# A nanobody against a BLUF domain-containing protein

The site on this BLUF domain-containing protein mixes aromatic and aliphatic side chains with acidic ones, and much of it lies in loops. A binder has to cover the nonpolar surface while offering partners to the charged groups and backbone atoms that it shields from water.

Target sequence: MSVGNVRVIYCSTVTSSLKKDNFIELVRASVINNKNLNITGILLFNGRYFFQVLEGDNGVVNKLLDKINGDDRHAEIDILSRRAIDSRLFPKWSMELIDANNDFFKETYGGEFNPYLFTDQQSLECATNAKAWRMRRLQEAS

Starting nanobody: QVQLQESGGGLVQAGGSLRLSCAASGNIDLFLNVGWYRQAPGKEREFVAAISRYDRIFYADSVKGRFTISRDNAKNTVYLQMNSLKPEDTAVYYCASSYFLYWGQGTQVTVSS

In silico complex, binder last:
């Protein structure tokens, strides 16, 4: 068994292979798969760019990244951050999908959300901001 | 800290070309993700072009096919080649690095009809 957890943050660009139906399937399958693998995190998508946080066992995350690299529904995958962690940022979420095409993200990151331009620290800040935004939205719905 | 200095602006006729430079000094590890932005009087600053630390390149739709961003790591310099210039390209052009953390002072580009 692995003795270390990691947080990996990557971004990528959607391809024409992504369709509405197979995106819904991708999200559903990923939630189930990540839960079974004890992987937690988020997926931001603005219609063009993906930003994903994966937290879990180092070996398990590496195997998942290999599968993600082989998925033709996105391309141009860049690792923004990789850190050993003592605690998870997203302990309750296997993969929380967040629409990054909203006013909060536009105001915070300028008119165009482009995760390829994040430093390591800024990618972590984006993940933290996304968590806070999502939790406020859930709180407002209650 | 990194200091960014833009150069290469000026007055040019419509249809002409200019090449902007953004030179970095200080901590060049902060000059990995670099973008060009512009601001015309009374308007919001807008994205023009960027190059990532992995050499991925991005353009605003309004400049695609006319502008080219490039990098010379030996000189710690990022360039913006601007061709087929239009009056609406008139603005102060800013170089920025690390996603808005560090900015140059700007260089004026004026395109006359």

All structures and binding effects described here are predicted by a model, not measured in experiments. Numbering runs sequentially along each chain and follows no antibody scheme. Each candidate is made from, and compared with, the best design so far, called the template.

## The CDR loops and the target's Y116–F118 stretch

The first candidate carries S98G in CDR3, where S98 hydrogen-bonds through its backbone to target Q122. Predicted binding is essentially unchanged, and the template stays. Glycine makes the same bond, which suggests that the serine side chain adds little.

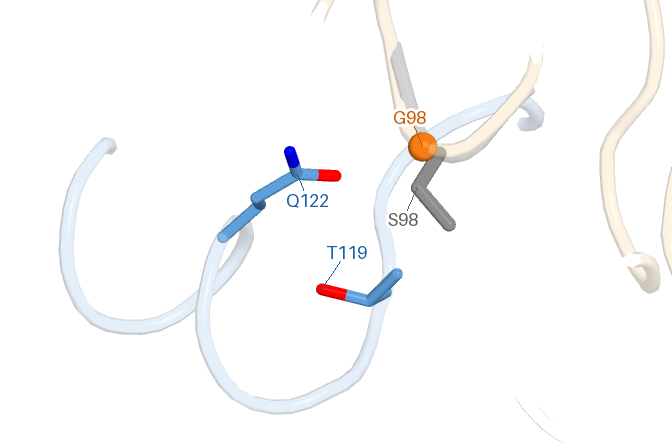
S98G beside target T119 and Q122, with the old side chain in gray, the new residue in orange and the target in blue. Each close-up shows one of several predicted models, with close polar atoms joined by dashes; the text follows the consensus of the predictions, so the two can differ.

S52T, Y54A and F58S change CDR2 together. S52 rests against target Y116, Y54 lies on D78 and bonds to the I79 backbone, and F58 covers target Y49, N114 and Y116. Predicted affinity decreases sharply. The model cannot place this candidate reliably; losing two aromatic rings is a plausible cause.

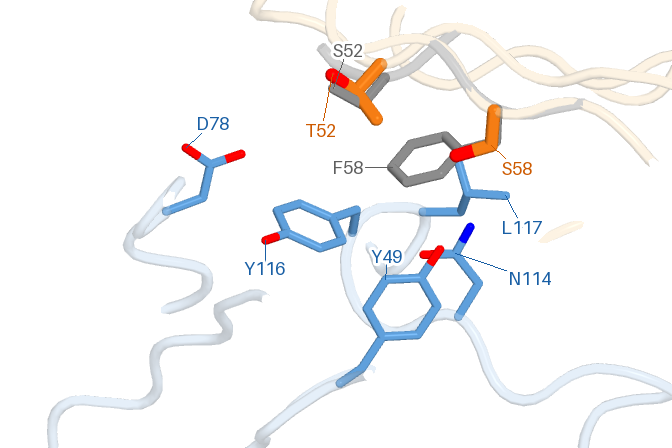
F58S and S52T laid onto the template's pose, near target Y49, N114 and Y116.

Next come N33P, S98G and F100R. In CDR1, N33 touches target L117 and hydrogen-bonds to the backbone of L117 and F118. S98 bonds to target Q122, and F100 only grazes Y109. The candidate comes out far ahead in the prediction and becomes the template.

P33 keeps the L117 contact without the hydrogen bonds, G98 still bonds to Q122, and R100 bonds to the Y109 backbone. Binder F58 now reaches L117, while binder Y99 loses a bond to the N114 backbone. Proline may suit the nonpolar leucine, and arginine supplies a donor that phenylalanine lacks, but their contributions cannot be separated.

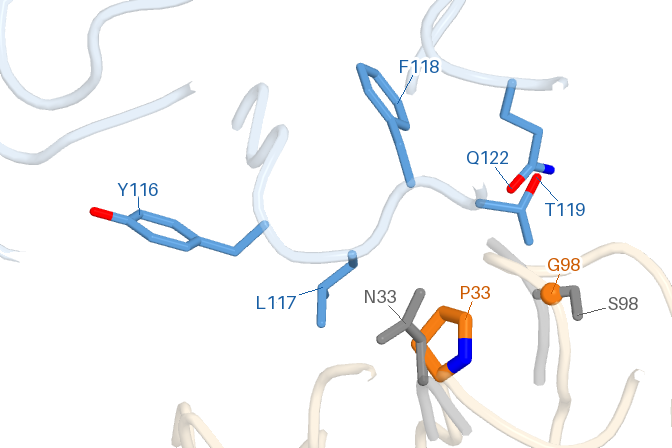
N33P and S98G with target Y116, L117, F118 and Q122.

A50R, F58M and Y99S all alter residues touching target L117. F58 also meets target Y49, N114 and Y116, while Y99 lies against Y109 and F118 and bonds to the Y109 backbone. Predicted binding is much weaker. No dependable complex emerges, perhaps because two rings disappear while a bulky charge arrives beside the leucine.

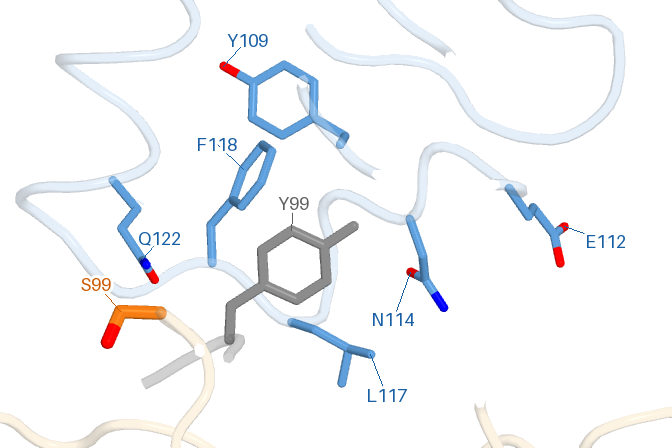
Y99S superimposed on the template's pose, among target Y109, L117 and F118.

## Contacts around target D78 and Y109

Another candidate combines Y54D, G98S and R100G. Y54 sits against target D78 and I79 and bonds to the I79 backbone, G98 bonds to Q122, and R100 to the Y109 backbone. The combination is predicted to weaken binding greatly. Its placement is uncertain, but repulsion between the new aspartate and D78 could contribute, as could the loss of arginine.

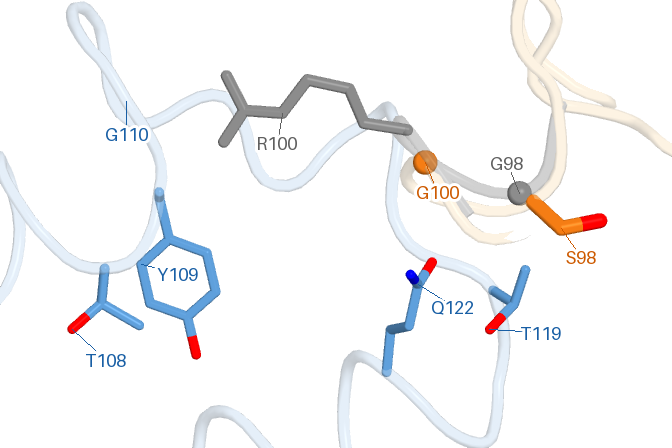
G98S and R100G overlaid on the template's pose, with target Y109 and Q122.

Y54F, Y99D and R100E replace the tyrosine on target D78 and I79, the tyrosine on Y109, L117 and F118, and the arginine bonded to Y109. This candidate falls far behind in the prediction. There is no trustworthy structure to inspect, although carboxylates would be expected to suit neither a nonpolar patch nor backbone carbonyls.

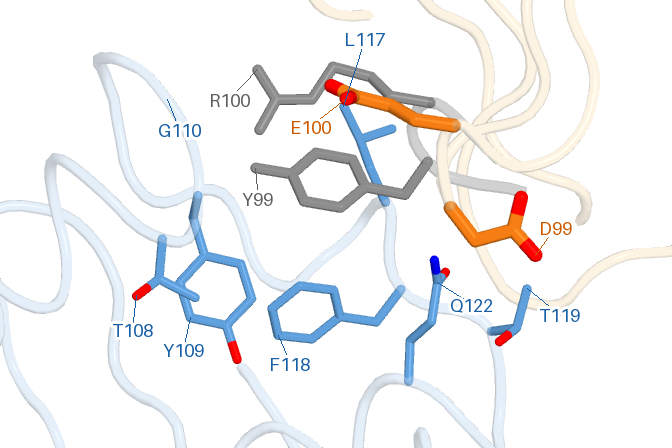
Y99D and R100E placed on the template's pose, near target Y109, L117 and F118.

P33N, S52T and Y54R affect the contacts with target L117, Y116 and the D78–I79 pair, respectively. Predicted affinity decreases steeply.

N33 bonds to the backbone of target Y116, L117 and F118, T52 stays on Y116, and R54 forms a salt bridge with D78. Binder R53 leaves its backbone bonds to L80 and F118 and its contact with T119, turning to D78 and the I79 backbone, while binder R56 gains a bond to target T13. The new polar contacts apparently fail to offset the displacement of R53 or the loss of proline.

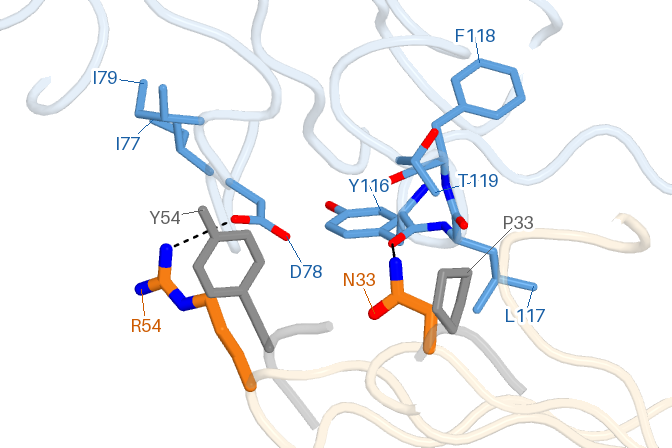
P33N and Y54R with target D78, I79, Y116, L117 and F118.

## CDR3 and the target's aromatic residues

Y99R alone replaces the ring that contacts target Y109, L117 and F118 and bonds to the Y109 backbone. Predicted binding is far weaker. Arginine still touches Y109 and F118 but loses L117 and the hydrogen bond, suggesting that a flexible, charged chain fills this space poorly.

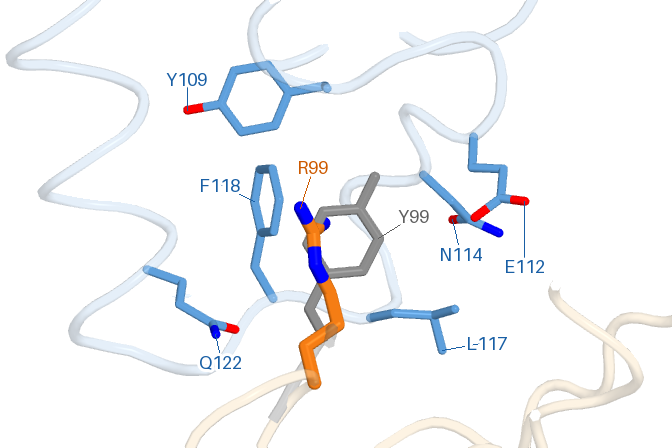
Y99R among target Y109, L117 and F118.

Y54P, G98D and Y99V change the residue on target D78 and I79, the glycine bonded to Q122, and the ring on Y109, L117 and F118. The candidate comes out far behind in the prediction. Its binding geometry is unresolved; valine probably lacks the tyrosine's reach, and proline may distort CDR2.

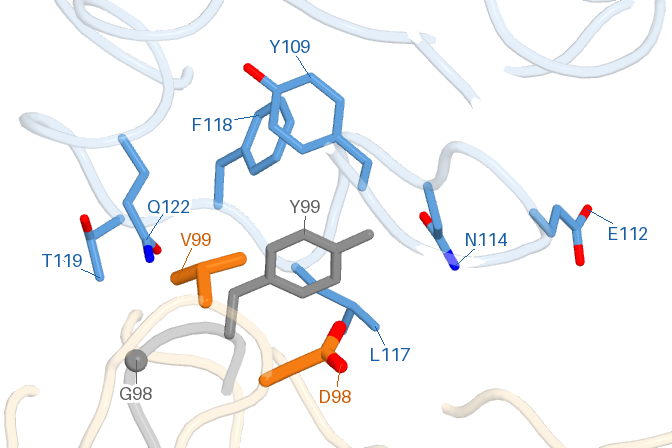
Y99V and G98D laid onto the template's pose, with target Y109, L117, F118 and Q122.

S97R changes a CDR3 residue with no lasting target contact. Predicted affinity stays about level, and the mutation is not kept. Arginine finds no steady partner either. Elsewhere, binder R56 gains a salt bridge with target E76 and binder Y99 loses its bond to Y109, changes that may offset each other.

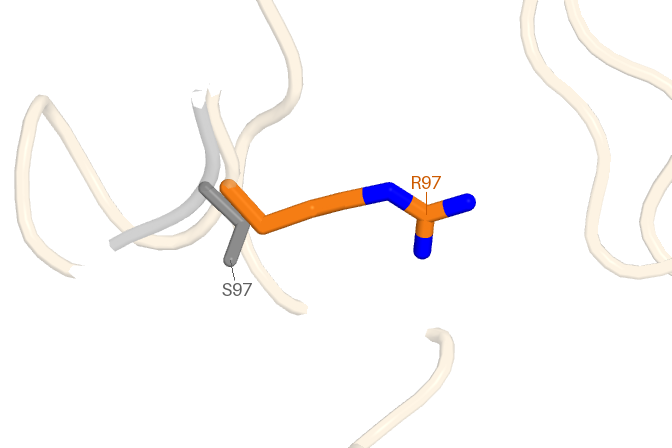
S97R, with no target residue near enough to be drawn.

## CDR2 along the target strand

S52G, R53M and Y54F alter consecutive residues. S52 touches target Y116, R53 bonds to the L80 and F118 backbones and leans on T119, and Y54 contacts D78 and I79. Together they are predicted to weaken binding severely. The model settles on no reliable arrangement, possibly because methionine cannot donate arginine's hydrogen bonds and glycine loosens the loop.

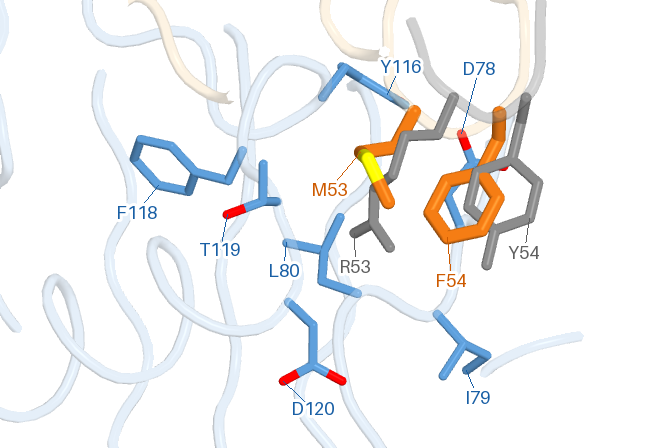
R53M and Y54F overlaid on the template's pose, near target D78, I79, L80 and F118.

Y54N by itself replaces the tyrosine lying on target D78 and I79 and bonded to the I79 backbone. Predicted affinity increases, and this candidate becomes the template.

N54 gives up I79 but rests against D78 and hydrogen-bonds to it. In CDR3, Y99 gains a backbone-to-backbone bond with target L117, and L101 settles against Q122. A small, neutral amide plausibly suits the carboxylate and may let the nanobody seat better.

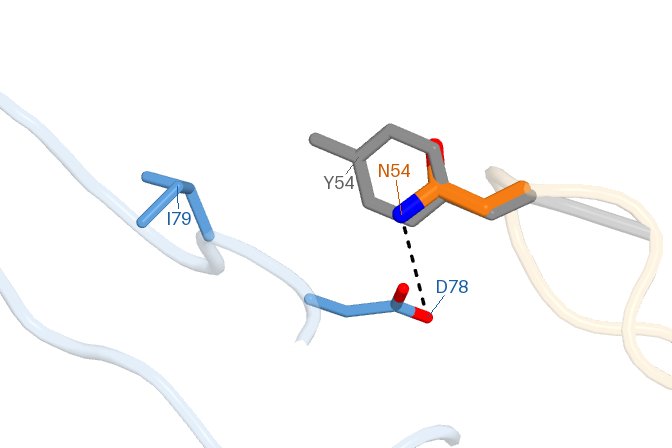
Y54N beside target D78 and I79.

## CDR3 beside target Q122

S52T, Y99R and L101E come together next. S52 touches target Y116, and L101 touches Q122. Y99 contacts target Y109, L117 and F118, with hydrogen bonds to Y109, L117 and Q122. Predicted binding is much weaker.

T52 keeps its contact, but R99 only brushes Q122 and E101 has no steady partner. Binder R53 loses its backbone bonds to the target, although binder F47 reaches L117. The loss of CDR3 packing may unsettle CDR2 as well.

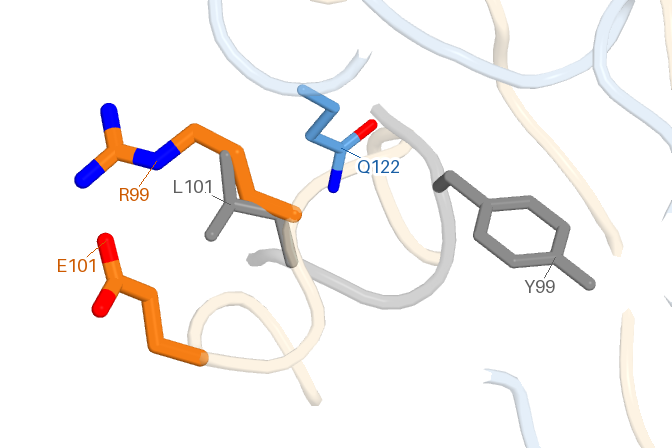
Y99R and L101E near target Q122, with the old binder laid onto the new pose.

S97R is now tried on the template containing N54, where S97 still has no stable target contact. The candidate comes out behind in the prediction. R97 makes no lasting contact either, but binder P33 parts from target F118 and L101 from Q122, while binder L32 gains T119. The cost therefore seems indirect, perhaps through a shift in the loops.

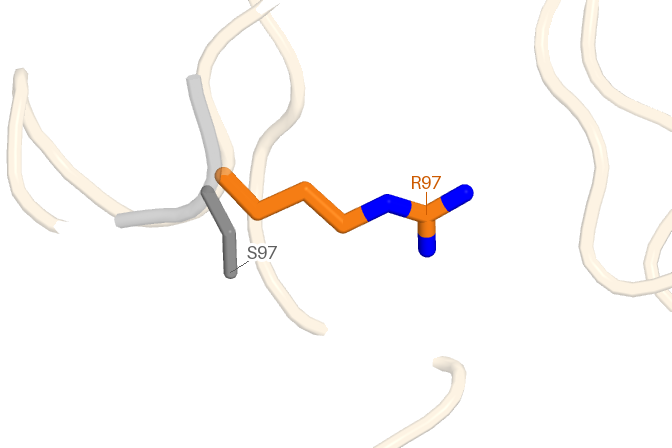
S97R, with no target residue within drawing distance.

Y99R is also tried alone on this template, replacing the tyrosine that engages target Y109, L117, F118 and Q122. Predicted affinity decreases greatly. Arginine retains contact with Y109 and a bond to its backbone but loses the other partners, so holding Y109 alone appears insufficient.

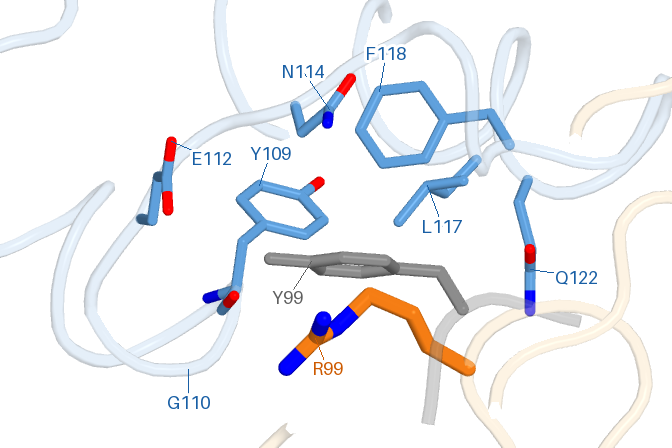
Y99R with target Y109, L117, F118 and Q122.

Y99E, R100L and L101E replace that same tyrosine, an arginine that now only skims target Y109, and the leucine on Q122. The set is predicted to weaken binding substantially. E99 hardly reaches Q122, and neither L100 nor E101 holds a contact. Binder P33 loses target F118, while binder R56 gains a salt bridge with E76. CDR3 has largely let go, probably in part because glutamate is costly to bury against nonpolar residues.

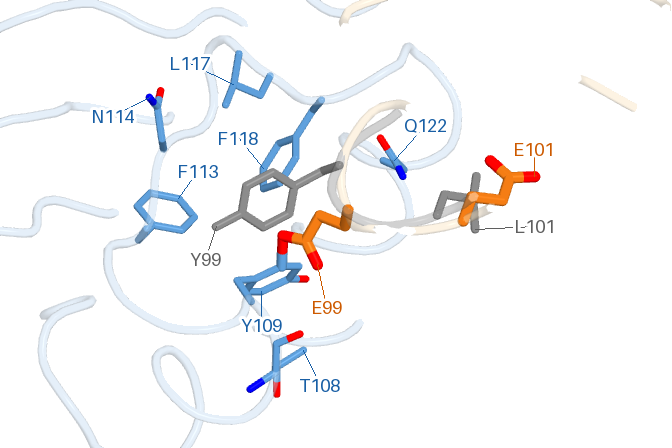
Y99E and L101E near target Y109, L117, F118 and Q122.

## The whole interface

The best design overall carries N33P, Y54N, S98G and F100R. Its predicted binding is far stronger than that of the starting nanobody, and its interface is modelled with confidence.

Final sequence: QVQLQESGGGLVQAGGSLRLSCAASGNIDLFLPVGWYRQAPGKEREFVAAISRNDRIFYADSVKGRFTISRDNAKNTVYLQMNSLKPEDTAVYYCASGYRLYWGQGTQVTVSS

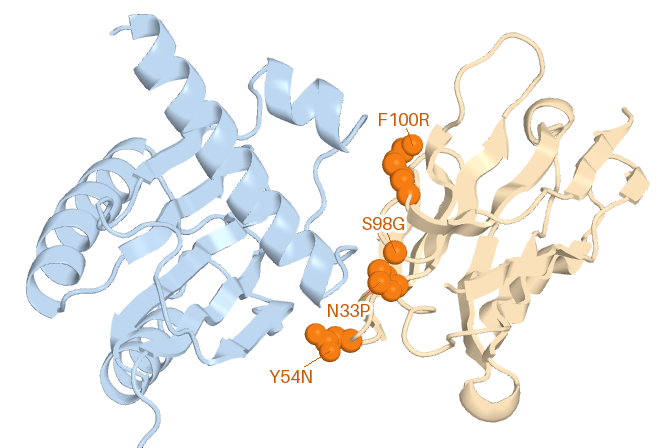
The final complex, with the target in pale blue, the binder in pale orange and side chains that differ from the start as orange spheres.

The predictions favor a binder that surrounds target L117 and its aromatic neighbors with nonpolar surface. The clearest preference is for tyrosine at binder position 99, spanning target Y109, L117 and F118. Binder P33, A50 and F58 complete this cover, although they, like R100, are only tested in combinations.

Along the target strand, the predictions favor a small, neutral hydrogen-bonding residue at binder position 54, facing D78. Nearby, binder R53 bonds to the target backbone and R56, never mutated here, supplies the salt bridge. Position 98 bonds through its backbone and accepts serine or glycine in the starting design.

The changes to avoid, on these predictions, are replacing Y99, placing arginine at 97 alongside N54, and combinations that remove F58, disturb R53 or put acidic residues in CDR3. An added salt bridge does not make up for such losses in the candidates modelled here.